Side-chain swaps in a nanobody designed against an ArsR-type protein

Target, an HTH ArsR-type domain-containing protein from Actinomycetota: MASAALHHPRIEDLQLEGVLHALSDPIRLQMVRELARRDEPCACGSIDVPVSKSTRTHHWRVLRENGVIRQVECGTAKLTELRREDLDTRFPGLLGVVLREQADRETATPAASLRA

Starting nanobody, the binder: EVQLVESGGGLVQPGGSLRLSCAASGFTFDIFSMSWVRQAPGKGLEWVATIKQDGSKKYYVDSVKGRFTISRDNAKKSLYLQMNSLRAEDTAVYYCARLRSSGFGESILERISHRGQGTLVTVSS

A model of the two together, with the target as the first chain:
Amino acid sequence: MASAALHHPRIEDLQLEGVLHALSDPIRLQMVRELARRDEPCACGSIDVPVSKSTRTHHWRVLRENGVIRQVECGTAKLTELRREDLDTRFPGLLGVVLREQADRETATPAASLRA
Amino acid sequence: EVQLVESGGGLVQPGGSLRLSCAASGFTFDIFSMSWVRQAPGKGLEWVATIKQDGSKKYYVDSVKGRFTISRDNAKKSLYLQMNSLRAEDTAVYYCARLRSSGFGESILERISHRGQGTLVTVSS
């Protein structure tokens, strides 16, 4: 039961406050952006973010338990994906805004790194 | 409600060209991969092409590579298929399809969450 299966809220139980909390951290936003580039579930260890492994595990749990991602254990890996359909059904447009903002920030050239 | 409406089909001679369009509504278009699939008379569905959410990657079945181009305009919530050098075997009803994000070994056809009513393309002399 619960300890053997990863907790995922049902779509009707998603809370806007929980989703916003999950998305309010720059590392978690980076993780979401990396997942957004993929059409298939991927091993959560394949997402490269600049934090310790234990911190990364915490961030995955926050995303999962607030309904932003779903994870399935498959052998030694946790196959991970965005809950795009669920989030768009429950909160129309929310994920779209988040992903467009993240893309803009990634392509922006920071003033300190501008050439000349 | 998700709606996908295809247009642009018609009768064309071999070697001709057509451009298919698909108007999407009822969902956030730019967060989903989209595909064209087709069904020839008396046959099952065949995957034709897929385009990623931002248009960054495009995939085609081998039989249409170099002849068909999939594209999307996220501002207009539209998907396109430019079909050049059409052949008789391209005759089919063409469907615009939205894909589910999860796929543990699933084919593109198994990942279709919604498709439109289709637009008929007939290639004959």

The site spans target helices bearing Ala36, Arg37, Arg84, Glu85, Asp88, Leu95, Leu99 and Arg100, strands bearing Arg70, Val72, Leu79 and Glu81, and loops at Asp39–Pro41 and Pro92–Gly93. Numbering is sequential along each chain, with no antibody scheme applied. All structures and binding outcomes here are predicted, not measured. Each variant is built on and compared with the baseline, the best design up to that point.

(1) The Thr28Ala and Ser33Gly variant is expected to bind more weakly than the starting design. In the binder's CDR1, Thr28 hydrogen-bonds to target Asp88 through both backbone and side chain, and also to the backbone of target Gly93, while Ser33 bonds to target Asp39. Both swaps remove a hydroxyl, a plausible cause, although the variant yields no reliable pose to inspect. Neither is kept.

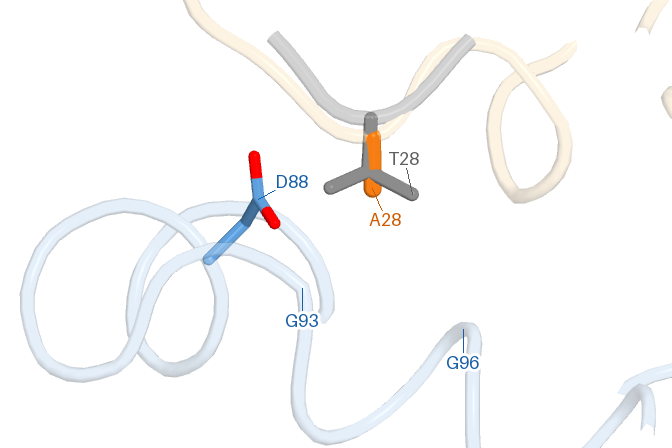
Thr28Ala is shown with target Asp88, Gly93 and Gly96, the old side chain in gray, the new in orange and target residues in blue. Each close-up shows one of several predicted models, with close polar atoms joined by dashes; a bond that most other predictions lack is treated as absent in the text.

(2) With Thr28Lys and Lys52Arg, predicted affinity worsens. Binder Lys52, in CDR2, bonds to the backbone of target Arg37 and rests against target Asp39. Arginine preserves its charge, whereas a long lysine seems a poor substitute for the short hydroxyl side chain of binder Thr28. The modelled complex is too uncertain to confirm this, and the baseline stands.

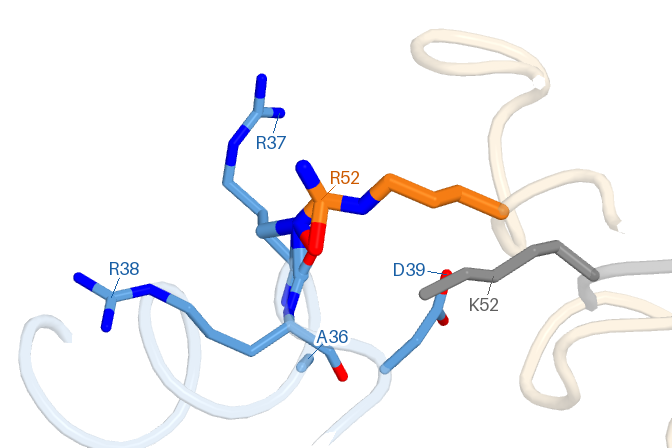
Lys52Arg is shown beside target Ala36, Arg37, Arg38 and Asp39.

(3) For Lys52Arg with Gln53Tyr, the computed binding call is an improvement on the baseline. Binder Arg52 retains the bond to the target Arg37 backbone. Next to it, Gln53 only grazes target Ala36, Asp39 and Arg84, whereas Tyr53 lies against Ala36 and Arg84. The broad ring probably fills space that glutamine leaves open, though its effect is not isolated. Both swaps enter the baseline.

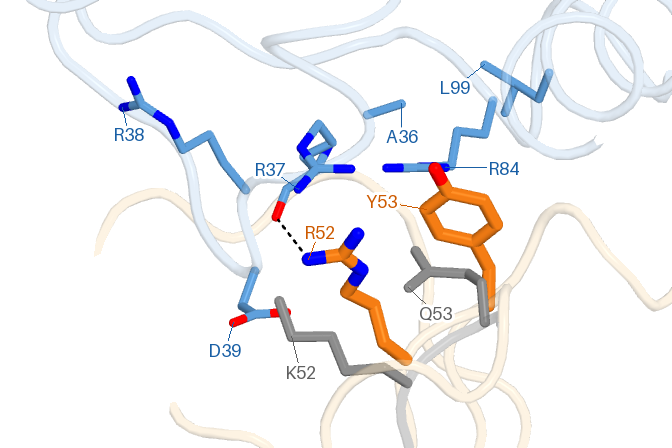
Gln53Tyr and Lys52Arg are shown with target Ala36 through Asp39, Arg84 and Leu99.

(4) On introducing Ile31Val and Gly103Phe, modelled binding goes down. In CDR1, Val31 keeps isoleucine's backbone bond to target Arg84 and its contact with target Leu95, but no longer reaches target Asp88. In CDR3, Phe103 meets target Arg70, Val72 and Glu81, where glycine makes little contact. Binder Ser101 shifts its packing from target Arg84 to Glu81, and binder Phe104 leaves target Pro41. These losses may outweigh what the ring adds, and both swaps are dropped.

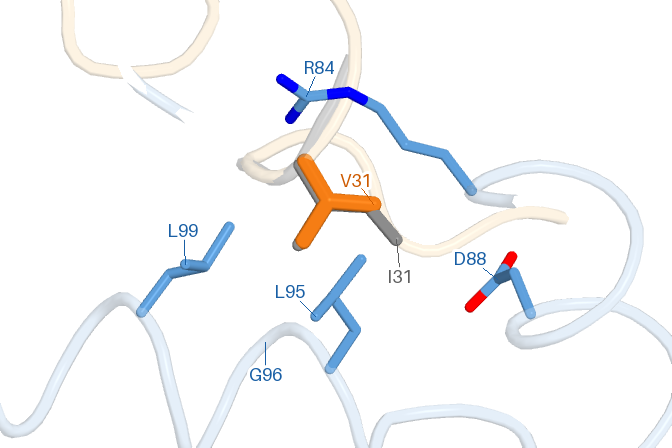
Ile31Val is shown among target Arg84, Asp88, Leu95 and Leu99.

(5) In silico, Asp30Ser with Ser113Lys should lower affinity. Binder Asp30 in CDR1 forms a salt bridge with target Arg100, and serine holds no lasting contact in its place. Lys113 gives a previously unengaged CDR3 position a salt bridge to target Glu85. The new ion pair apparently fails to repay the old one, and the baseline is unchanged.

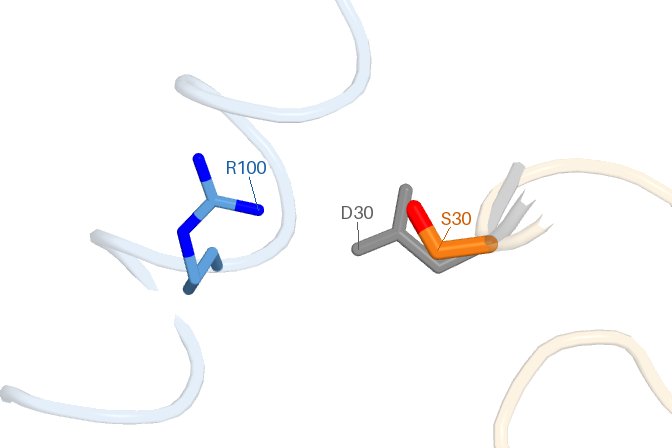
Asp30Ser is shown opposite target Arg100.

(6) Following Ser33Asn and Leu109Pro, predicted affinity increases. Binder Ser33 has no stable target contact in this baseline, and asparagine merely brushes target Asp39. CDR3 position 109 has no steady partner as either leucine or proline, and binder Tyr53 loses its packing against target Arg84. The contacts do not explain the gain, though proline might restrain the loop. Both swaps are carried forward.

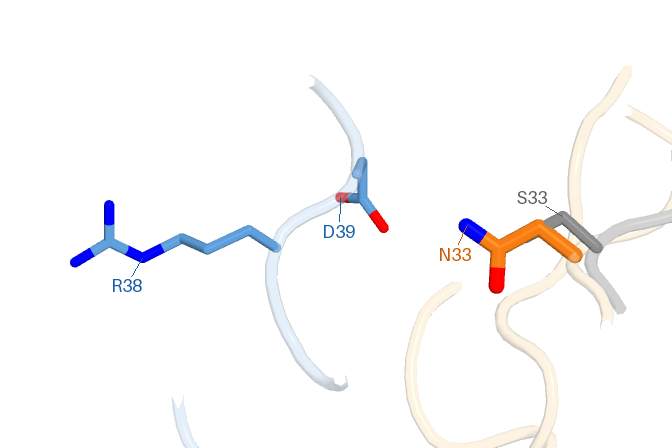
Ser33Asn is shown near target Arg38 and Asp39.

(7) The Thr28His and Ile31Tyr variant is expected to bind far more weakly than the baseline. Binder Ile31 now nestles against target Asp88, Leu95 and Leu99, close to the hydrogen bonds of binder Thr28. Rings at these positions may crowd a surface suited to compact, branched side chains, but no dependable pose emerges. Both swaps are discarded.

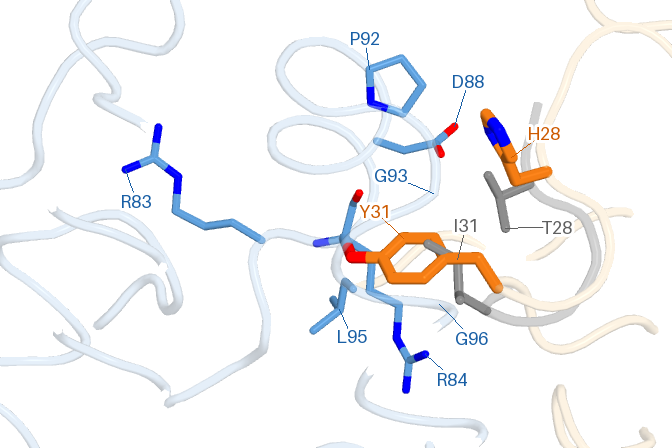
Ile31Tyr and Thr28His are shown with target Arg84, Asp88, Gly93 and Leu95.

(8) With Thr28His and Arg52Tyr, predicted affinity worsens sharply. In the baseline, binder Arg52 lies along target Arg37, bonds to its backbone and forms a salt bridge with target Asp39. Tyrosine cannot supply that charge, and histidine again removes the threonine hydroxyl near target Asp88. Either could be responsible, and the variant's placement is uncertain. The baseline holds.

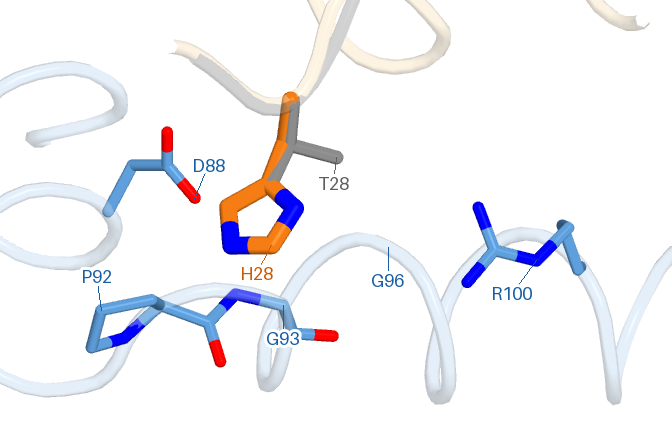
Thr28His is shown near target Asp88, Pro92 and Gly93, with the variant laid onto the earlier design's pose.

(9) For Thr28Asn with Phe32Tyr, the computed call is much weaker binding. Binder Asn28 still bonds to target Asp88, but lacks threonine's backbone bond to it and the link to target Gly93. Also in CDR1, Phe32 covers target Arg84 and Glu85, whereas Tyr32 covers Glu85 and Asp88 and hydrogen-bonds to the latter. Polar contact with Asp88 seems insufficient without the original geometry. Neither swap is retained.

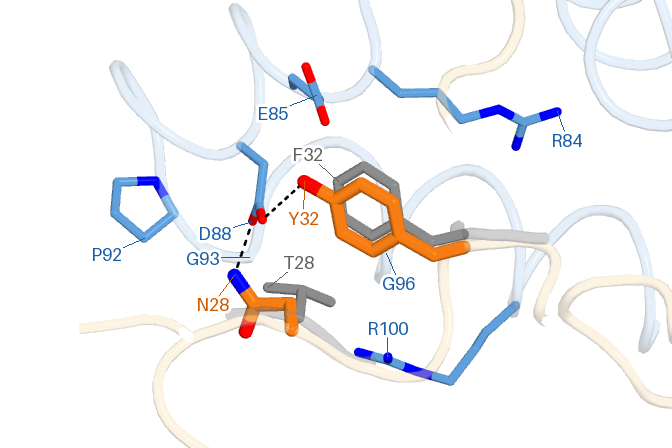
Thr28Asn and Phe32Tyr are shown with target Arg84, Glu85, Asp88 and Gly93.

(10) On introducing Asp30Ser and Tyr59Phe, modelled binding goes down. Binder Ser30 again forfeits the salt bridge to target Arg100. In CDR2, Phe59 still touches target Asp39 but lacks the hydroxyl through which tyrosine bonds to it. Each swap removes a polar interaction, so both may contribute, and both are set aside.

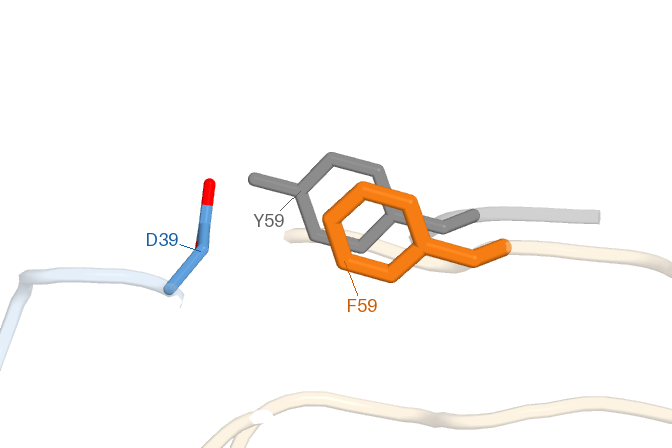
Tyr59Phe is shown beside target Asp39.

(11) In silico, Asp30Glu with Gly103Glu should lower affinity greatly. Binder Glu30 preserves the salt bridge to target Arg100. Binder Gly103 skims target Pro41 and Glu81, and Glu103 likewise only skims target Asp39 and Pro41. These small contact changes leave the large drop unexplained, although an added carboxylate may be repelled by the nearby target acids. The baseline stays.

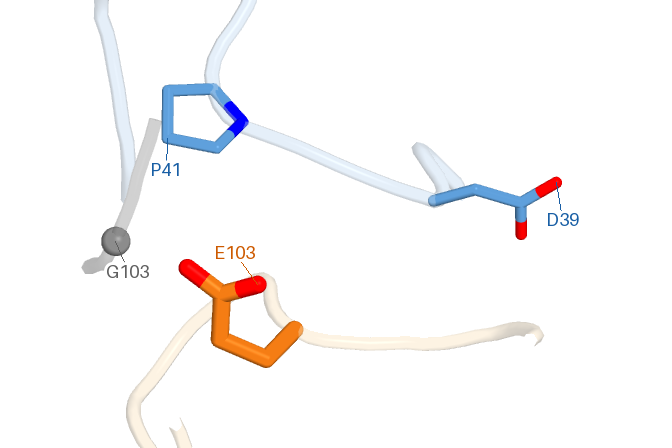
Gly103Glu is shown with target Asp39 and Pro41, with the old binder laid onto the new pose.

(12) Following Arg52Lys and Ser107Asn, predicted affinity is roughly maintained. Binder Lys52 gives up arginine's salt bridge to target Asp39, but keeps the contacts with target Arg37 and bonds to the backbone of target Arg38, as binder Ser102 now does too. CDR3 position 107 has no lasting contact in either form. The added bonds may offset the lost ion pair. The swaps are not adopted.

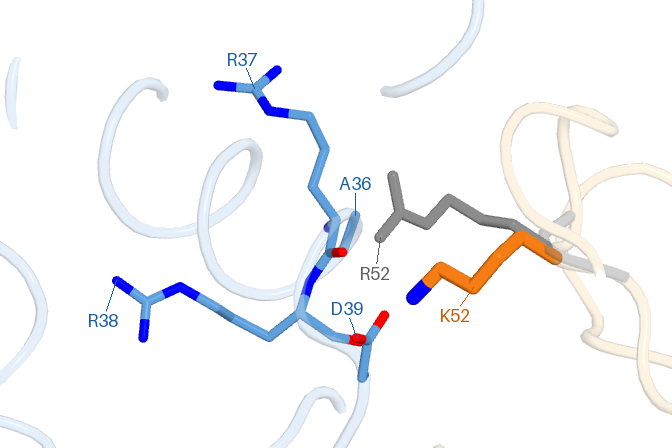
Arg52Lys is shown alongside target Ala36 through Asp39.

(13) The Gly103Leu and Ile108Leu variant is expected to bind far more strongly than the baseline. Where glycine scarcely reaches the target, binder Leu103 settles among target Pro41, Arg70, Val72, Leu79 and Glu81. Binder Ser101 gains packing against target Pro41, and binder Ser102 bonds to target Glu40 through backbone and side chain. CDR3 position 108 has no steady contact before or after, so burial of the nonpolar patch by Leu103 is the likelier cause, though it is not tested alone. Both swaps join the baseline.

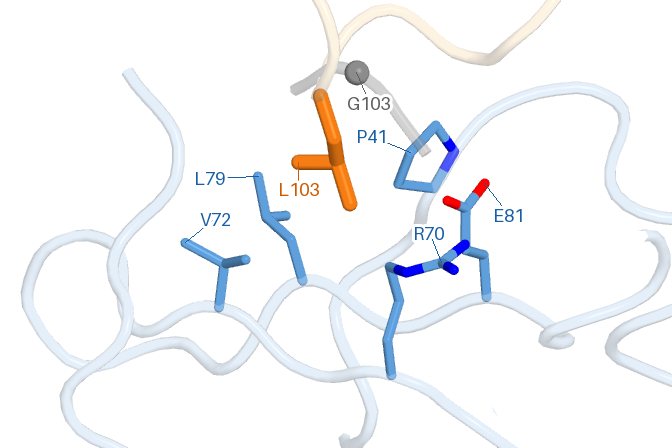
Gly103Leu is shown among target Pro41, Arg70, Val72, Leu79 and Glu81.

(14) With the binder's CDR3 swaps Arg100His and Ser101Lys, predicted affinity worsens markedly. His100 hydrogen-bonds to target Glu85, which the arginine hardly touches. Lys101 trades serine's bond to target Glu81 for one to the target Arg38 backbone, stretches along target Asp39–Pro41 and brings its positive charge near target Arg84. Binder Phe104 gains contact with target Val72, but binder Ser102 loses its bonds to target Glu40, and binder Arg52 its packing against target Arg37. Repulsion and loop disruption plausibly dominate, and neither swap is kept.

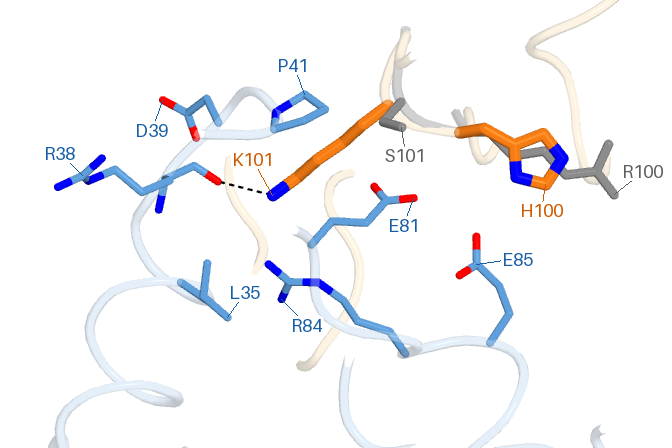
Ser101Lys and Arg100His are shown with target Arg38, Asp39, Pro41, Glu81, Arg84 and Glu85.

(15) For Thr28Ser with Phe32Val, the computed call is a large weakening. Despite retaining a hydroxyl, binder Ser28 loses threonine's hydrogen bonds, suggesting that the methyl branch helps orient them. Binder Val32 only grazes target Glu85 and Asp88, whereas phenylalanine covers both and target Arg84. Contacts also shift at binder Ile31, Arg52 and Tyr53, hinting that the smaller residues reseat the interface. The baseline stands.

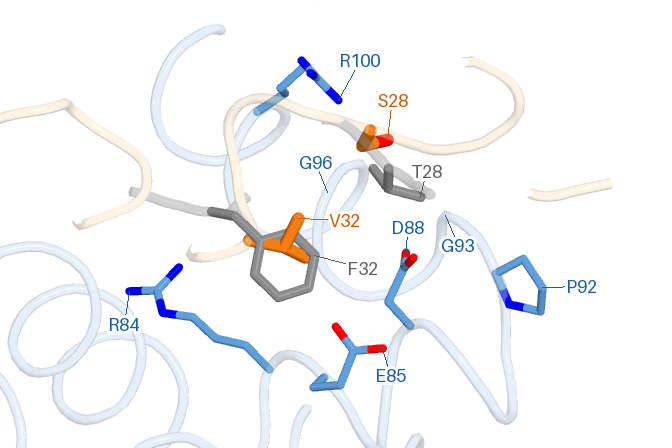
Thr28Ser and Phe32Val are shown with target Arg84, Glu85, Asp88, Gly93 and Arg100.

(16) On introducing Ile31Pro and Leu103Tyr, modelled binding falls steeply. Proline may distort the CDR1 backbone where Ile31 bonds to target Arg84, and it offers less surface to target Leu95 and Leu99. Tyrosine may be too bulky or polar for the patch that binder Leu103 occupies. Without a trustworthy pose these remain conjectures, and both swaps are dropped.

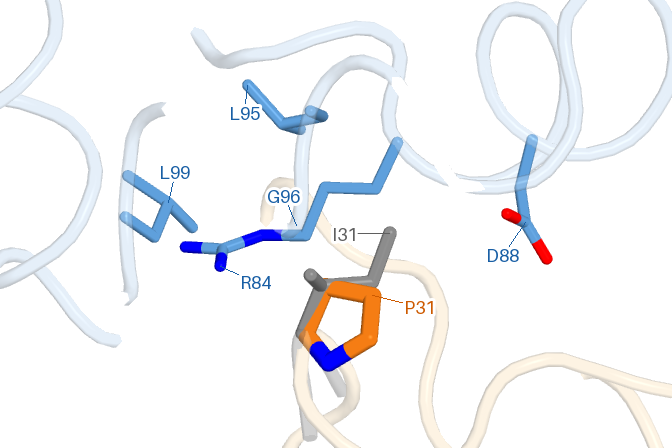
Ile31Pro is shown near target Arg84, Asp88, Leu95 and Leu99, with the variant laid onto the earlier design's pose.

The best design overall is variant 13, carrying Ser33Asn, Lys52Arg, Gln53Tyr, Gly103Leu, Ile108Leu and Leu109Pro. It is predicted to bind far better than the start, with a confidently modelled interface.

Final sequence: EVQLVESGGGLVQPGGSLRLSCAASGFTFDIFNMSWVRQAPGKGLEWVATIRYDGSKKYYVDSVKGRFTISRDNAKKSLYLQMNSLRAEDTAVYYCARLRSSLFGESLPERISHRGQGTLVTVSS

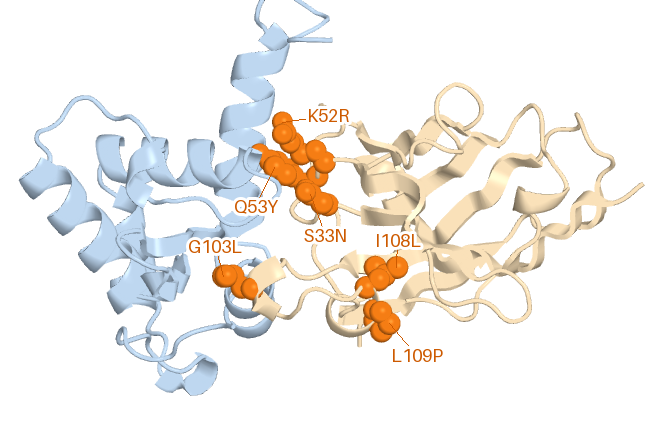
The whole final complex is shown with the target in pale blue, the binder in pale orange and side chains that differ from the start as orange spheres.

The predictions favor a binder whose CDR1 keeps Thr28 for hydrogen bonds to target Asp88 and Gly93, Asp30 opposite target Arg100, and Ile31 and Phe32 against the helical surface. In CDR2, they favor arginine or lysine at 52 by the target Arg37 backbone, Tyr53 over target Ala36 and Leu99, and the Tyr59 hydroxyl at target Asp39. In CDR3, they favor small polar Ser101 and Ser102 beside target Glu81 and Glu40, and aliphatic Leu103 on the patch around target Pro41, Val72 and Leu79. Because the swaps come in pairs, these assignments are inferences. The binder changes to avoid appear to be replacing Thr28, reshaping 31 or 32, removing the charge at 30 or 52, placing lysine at 101, and putting an acid or an aromatic ring at 103.